Designing a minibinder against a FeoA-like domain

The target is a bacterial FeoA-like domain-containing protein, from a family associated with ferrous iron transport.

Target sequence: MSSGLPIVKLGTVPIGSRLRLLGYEPTARDYKRKLLAMGLTPGVEILVKRYAPLGDPIEIEVRGFALSLRKEEANALCVSLITGEQE

Its site combines a helical stretch (K32 to M38), loops carrying G39 to P42 and R63 to G64, and strand residues including R20, G43, V44 and F65 to L67.

The starting binder is helical and 92 residues long: DNKSYDDFSKEEKEIYDKYLELLSLKALVIKKKDPKKYSKFKTKEDFFAYQREEEKNYFEKGYATKKEFLDPIKEFVNSPDYDYYVNKFKNQ

Structure prediction before any mutation:
């Protein structure tokens, strides 16, 4: 990706935020296949829908369905925030 | 650049379709357990069409190259983890 947008942690953004999946943390090999089984591939848009009271799990929408991520799974994702100019 | 499903090679289409089969099983688990989380698709064919249209958007806007998108999927589909998740989702 040539965007240059800063990577943020998925669990740090407000509910309603839209994120772009850029890739995976290099040390997250054990989580990558689980994330792929959940539909989390490079380029997808992620909508943050809900945080549980302790911040784990995190409910997101991707590919037209909602998923729950554990904090460790969310930390394995390299995402950037989609600003309003992204449509 | 040829970035939509229609422009994938036969092998690439087979890999991605195998991946979409797994995602459709996951979607069925969600639909069965919590229908509110799976409200967008009436049929499996609608689900596949939606996913293929989403990938077109990723490529047209430059969010991923075809290689960046498909390489992880190819590795996953060809791994033992693929069968593990197929069985997991079928049994939920």
């Amino acid at each position: 990706m040539s965007s240059g947008l800063p990577i943020v942690k998925l669990g740090t953004v407000p509910i309603g935020s839209r994120l772009r999946l850029l890739g995976y943390e290099p040390t997250a090999r054990d989580y990558k296949r689980k994330l792929l089984a959940m539909g989390l591939t490079p380029g997808v848009e992620i909508l943050v829908k809900r945080y549980a009271p302790l911040g784990d799990p995190i409910e997101i929408e991707v590919r037209g369905f909602a998923l729950s991520l554990r904090k460790e799974e969310a930390n394995a994702l390299c995402v950037s925030l989609i600003t309003g100019e992204q449509e | 650049d040829n970035k939509s499903y229609d422009d994938f090679s036969k092998e690439e289409k087979e890999i991605y379709d195998k991946y979409l089969e797994l995602l459709s099983l996951k979607a069925l688990v969600i639909k069965k357990k919590d229908p509110k989380k799976y409200s967008k698709f009436k049929t499996k064919e609608d689900f596949f069409a939606y996913q293929r249209e989403e990938e077109k958007n990723y490529f047209e806007k430059g969010y991923a190259t075809k290689k960046e998108f498909l390489d992880p999927i190819k590795e996953f589909v060809n791994s033992p983890d693929y069968d593990y998740y197929v069985n997991k989702f079928k049994n939920q």

All structures and binding effects here are a prediction model's presumably reasonable guesses, not measurements. Each step makes mutations in the baseline, the best binder so far, and is compared with it.

1. What happens with Y50F and F89Y, when binder Y50 rests on target R63 and G64 and binder F89 grazes target A37? The design ranks about the same, so the baseline stays. F50 still lies against target R63, and Y89 hydrogen-bonds to the target's A37 backbone. The hydroxyl at position 50 seems dispensable, and the new bond brings no evident net gain.

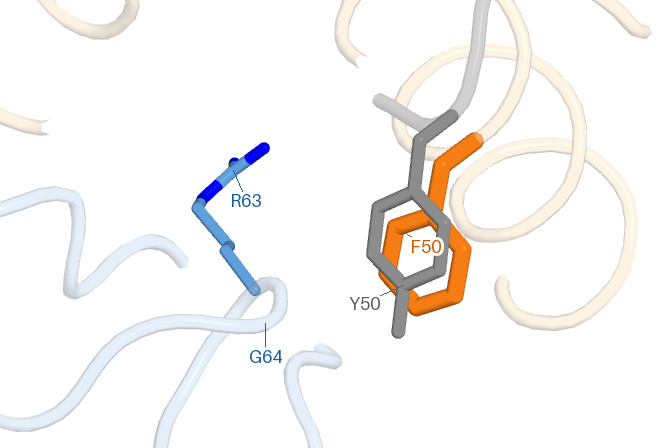
Y50F beside target R63 and G64, with the old side chain gray, the new one orange and target residues blue. These views use one predicted model apiece and draw its polar contacts as dashes; the discussion ignores those that don't recur across predictions.

2. Binder Q51 hydrogen-bonds to target R63, and binder Y58 covers target G43 and V44. How do Q51Y and Y58F fare? They are predicted to be harmless, but are not kept. Y51 retains the bond to the target's R63 backbone, while F58 shifts onto target P42 and G43. Similar coverage may explain the tie.

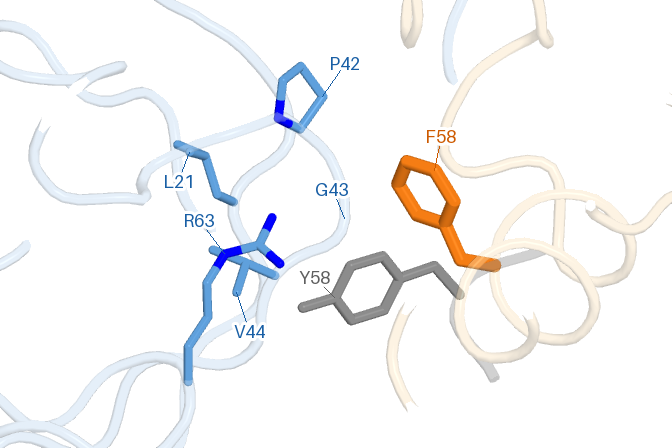
Y58F with target P42, G43, V44 and R63.

3. What follows from Y19M and Y63H, given that binder Y19 lies on target L36 and T41, hydrogen-bonding to the L36 backbone, and binder Y63 touches target R20? The modelled interaction is about as strong, and the baseline stands. M19 loses the bond but still meets target L36, and H63 stays on target R20. Flexible methionine may fill enough space to compensate.

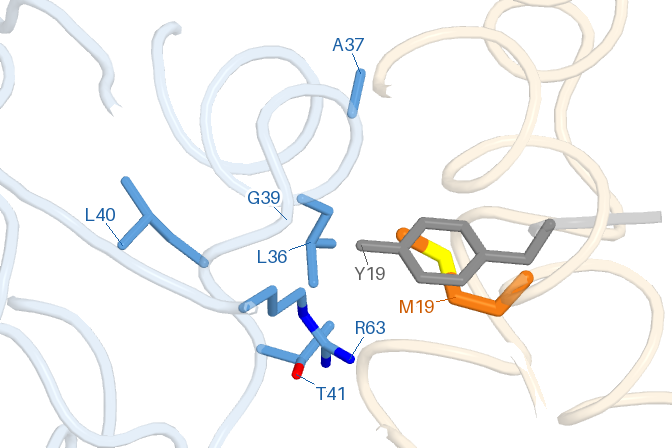
Y19M with target L36, G39, T41 and R63.

4. Binder Y38 brushes target F65, and binder E75 forms a salt bridge with target R33. What do Y38F and E75R do? The ranking hardly moves, and neither is kept. F38 settles on target G64 and F65, while R75 sits near the like-charged target K32. Either better packing offsets the repulsion or the bridge matters little.

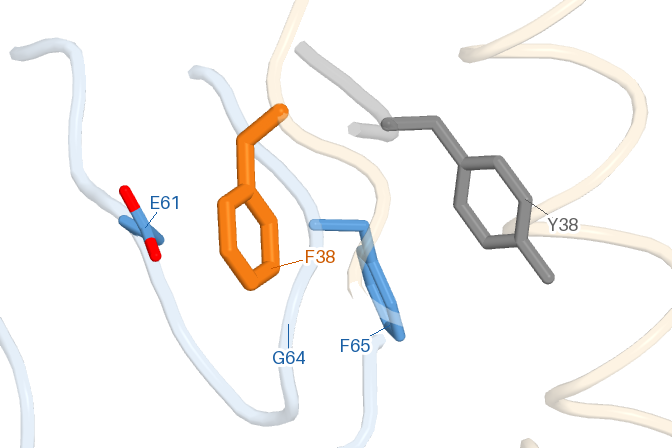
Y38F near target E61, G64 and F65, with the old binder superposed on the new pose.

5. How about Y19W and Y63T, replacing the binder tyrosines on target L36 and T41 and on target R20? Predicted binding is essentially unchanged, as is the baseline. W19 preserves the bond to the target's L36 backbone and contacts target G39, T41 and R63, while T63 still reaches target R20. Tryptophan's ring NH can plausibly stand in for tyrosine's hydroxyl.

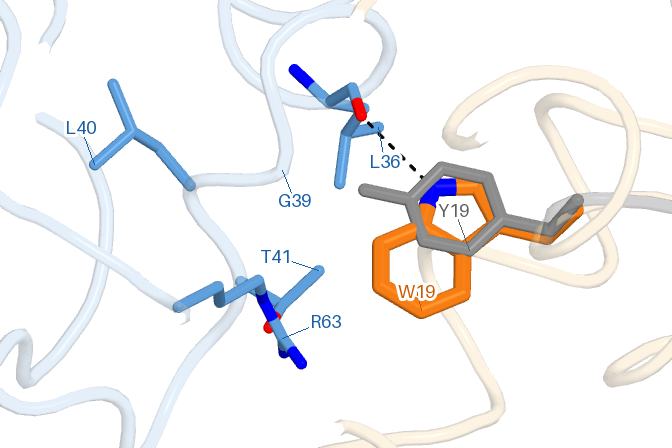
Y19W with target L36, G39, T41 and R63.

6. Binder Y63 touches target R20, and binder F76 spans target R33, L36 and A37. What comes of Y63E and F76D? This design is expected to be a far weaker binder and is dropped. The model cannot place it reliably, so its contacts are unknown. Swapping a large ring for a short acid against a partly nonpolar helix face is a likely cause, though Y63E may share the blame.

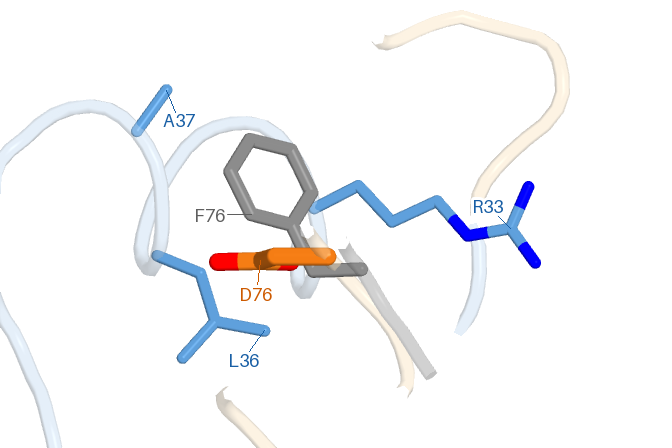
F76D by target R33, L36 and A37, with the variant superposed on the earlier design's pose.

7. What do I30S and Q51H change, with binder I30 against target F65 and binder Q51 bonded to target R63? The design ranks level with the baseline and is set aside. S30 only skims target F65 and A66, and H51 touches target R63 without hydrogen bonds. Binder K26 now meets target F65, perhaps making up some of the loss.

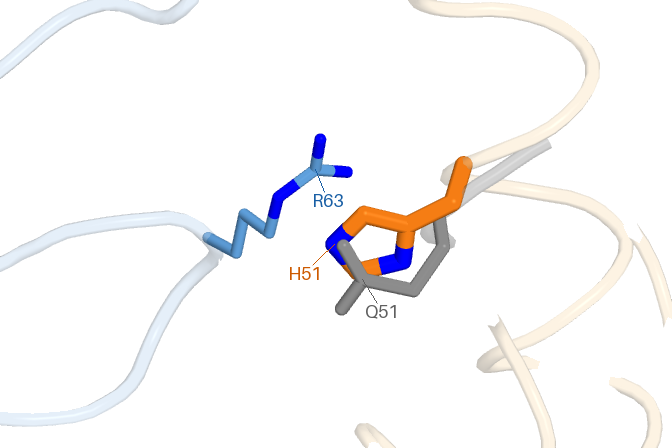
Q51H next to target R63.

8. Binder I73 contacts target T41, and binder E75 pairs with target R33. How does the model judge I73L and E75L? They are predicted to be harmless, and the baseline holds. L73 lightly touches target L36 and T41, while L75 has no lasting partner. Together with step 4, this suggests that the E75 salt bridge is optional.

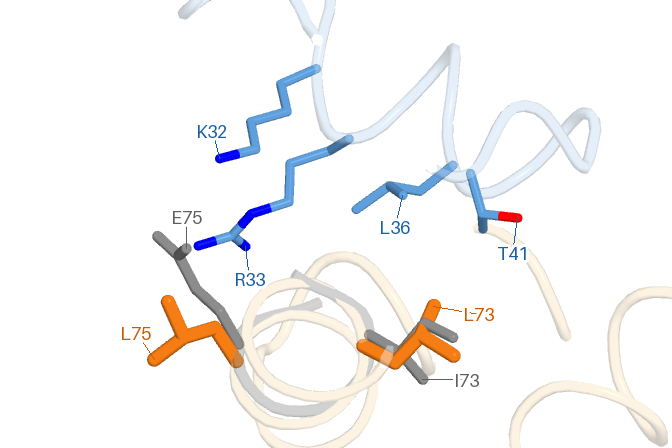
I73L and E75L with target K32, R33, L36 and T41.

9. What results from I30T and Y58Q, where binder I30 leans on target F65 and binder Y58 on target G43 and V44? The modelled interaction gets stronger, and both mutations enter the baseline. Q58 keeps tyrosine's partners, and T30 grazes target A66. Binder K26, A27 and Y38 gain contacts with target L67, F65 and A66, respectively. The binder's first helix may seat better along this strand, but neither mutation can be credited alone.

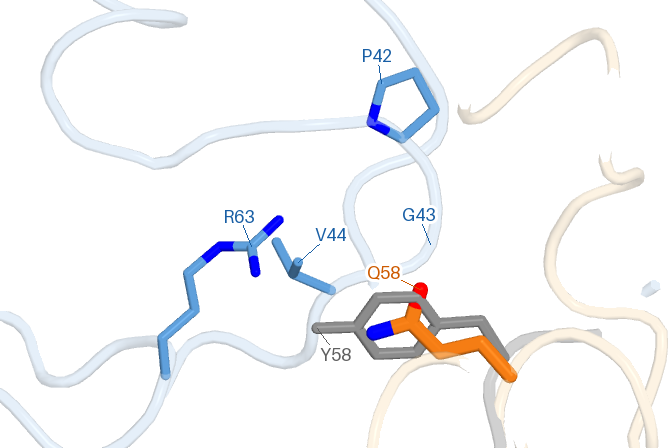
Y58Q with target P42, G43, V44 and R63.

10. Binder K26 touches target L67, while binder F59 has no steady partner. What is the effect of K26R and F59L? The design is expected to be a stronger binder and becomes the baseline. R26 lies across both target F65 and L67, and binder T30 now hydrogen-bonds to the target's A66 backbone. Arginine's long chain and flat tip probably suit this nonpolar surface. L59 makes no stable target contact, though it could act indirectly.

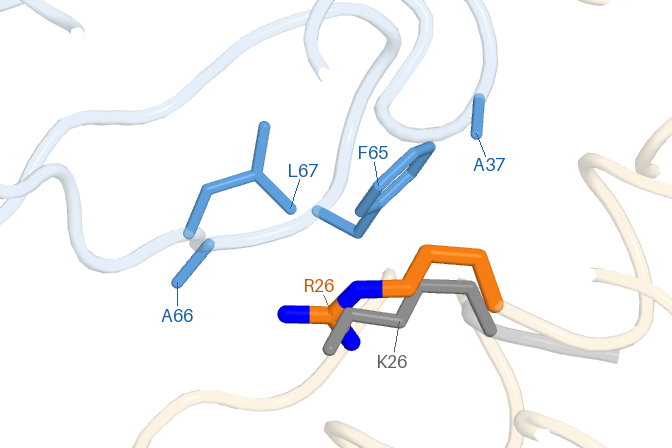
K26R with target A37, F65, A66 and L67.

11. What do Y19L and D71E bring, when binder Y19 bonds to target L36 and covers T41, and binder D71 has no regular contact? The design ranks worse and is discarded. L19 scarcely reaches those target residues, E71 finds no partner, and binder T30 loses its bond to target A66. Leucine may be too short here, whereas the longer methionine was tolerated without a hydrogen bond.

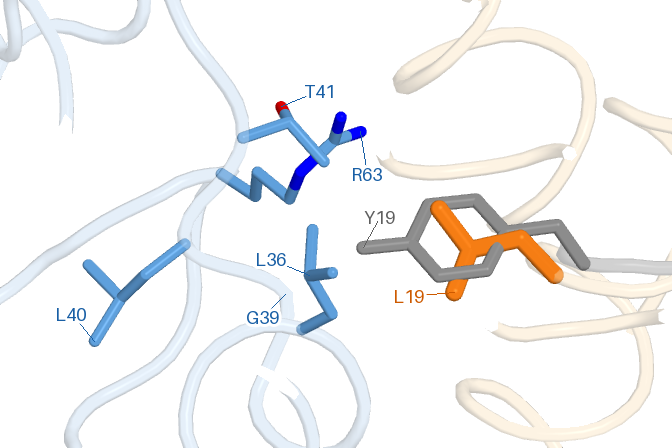
Y19L with target L36, G39, T41 and R63.

12. And if Y19L, replacing the tyrosine on target L36 and T41, comes with L70I, at a binder position without steady target contact? The modelled interaction gets weaker, so the baseline remains. I70 also lacks a partner, L19 again makes only glancing contact, and binder T30 again loses its bond. Two similar losses implicate Y19L, although it is never tested alone.

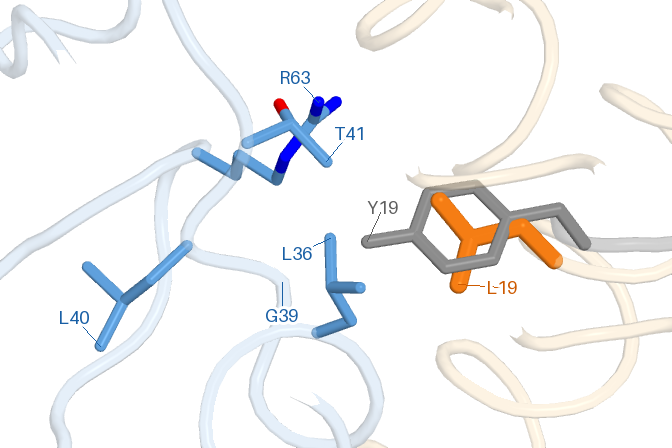
Y19L, here paired with L70I, near target L36, T41 and R63.

13. Binder Y63 rests on target R20, and binder F89 now sits on target A37. How do Y63E and F89M turn out? The pair is predicted to be harmful and is not kept. E63 gains a salt bridge to target R20, but M89 leaves target A37 and binder T30 loses its bond. The missing ring at 89 may outweigh the bridge, yet glutamate at 63 also appeared in step 6 and remains suspect.

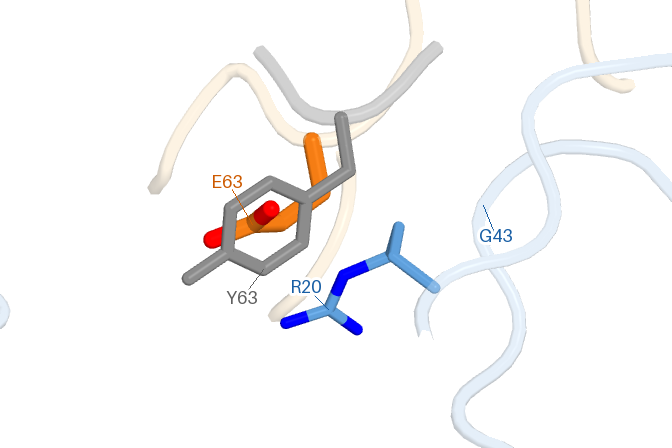
Y63E with target R20 and G43.

14. What about L22E and Y50I, with binder L22 against target A37 and binder Y50 against target R63? The design ranks far worse, leaving the baseline in place. E22 stays on target A37, I50 loses steady contact, and binder R26 moves from target L67 toward A37 and M38. A charge probably suits alanine's methyl group poorly, and isoleucine lacks the ring that tyrosine and phenylalanine offer arginine. Either could be responsible.

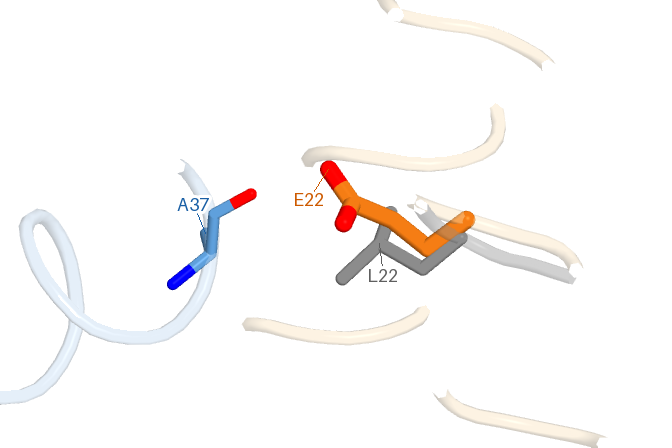
L22E beside target A37.

15. Binder Y16 now only brushes target R63, and binder N87 has no steady partner. What do Y16F and N87K do? The modelled interaction stays much the same, and neither is adopted. Neither new side chain holds on to the target, suggesting that both positions are peripheral.

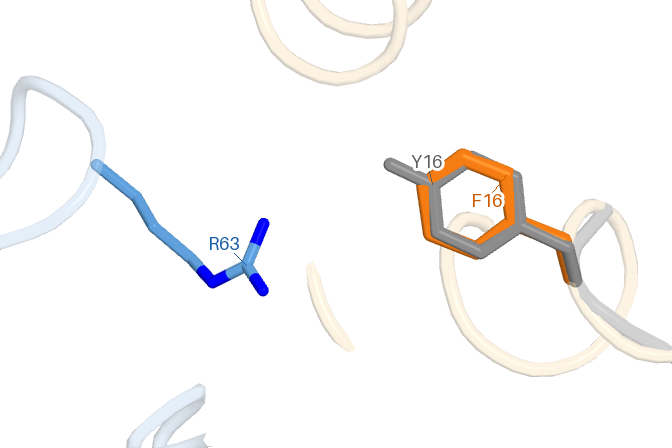
Y16F near target R63.

16. What follows from L23M and Q58D, when binder L23 contacts target G39 and R63 and binder Q58 covers target G43 and V44? The modelled interaction gets much weaker, and both are rejected. M23 moves to target A37, D58 trades its packing for a salt bridge with target R63, and binder T30 loses its bond. Aspartate may be too short and charged for a patch that accepts tyrosine, phenylalanine and glutamine, but L23M could matter as much.

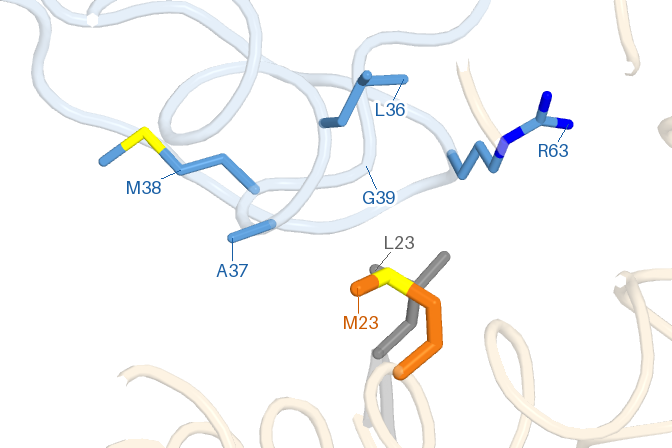
L23M with target L36, A37, M38, G39 and R63.

The best design comes from step 10 and carries K26R, I30T, Y58Q and F59L. It ranks far better than the start, with a confidently predicted interface.

Final sequence: DNKSYDDFSKEEKEIYDKYLELLSLRALVTKKKDPKKYSKFKTKEDFFAYQREEEKNQLEKGYATKKEFLDPIKEFVNSPDYDYYVNKFKNQ

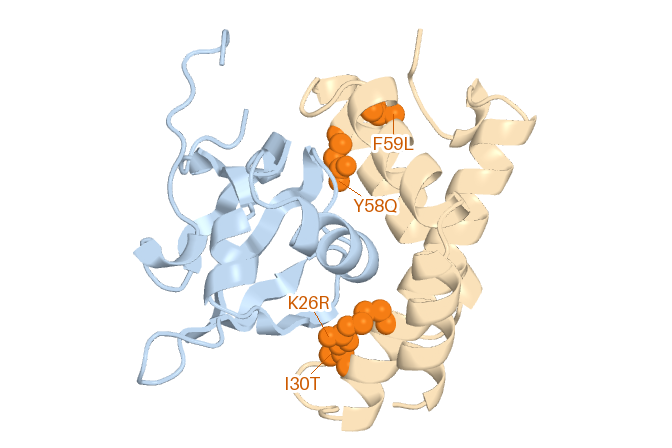
The final complex, with the target pale blue, the binder pale orange and side chains that differ from the start as orange spheres.

The predictions favor a binder that covers the target's helix, the R63 loop and the adjoining strand together. On target L36 and A37, they favor a long or aromatic side chain at binder 19, leucine at 22 and rings at 76 and 89. Around target R63, they favor leucine at binder 23 and a ring at 50, with an uncharged residue such as glutamine at 58 over target G43 and V44. Along target F65 to L67, they favor binder R26 for packing and T30 for a backbone hydrogen bond, which disappears in every lower-ranked variant of the final design. Binder positions 16, 51 and 75 look tolerant.

The predictions disfavor leucine at binder 19, isoleucine at 50, and acids at 22, 58, 63 or 76, even where a salt bridge forms. Because every mutation came with a partner, these single-position preferences remain inferences.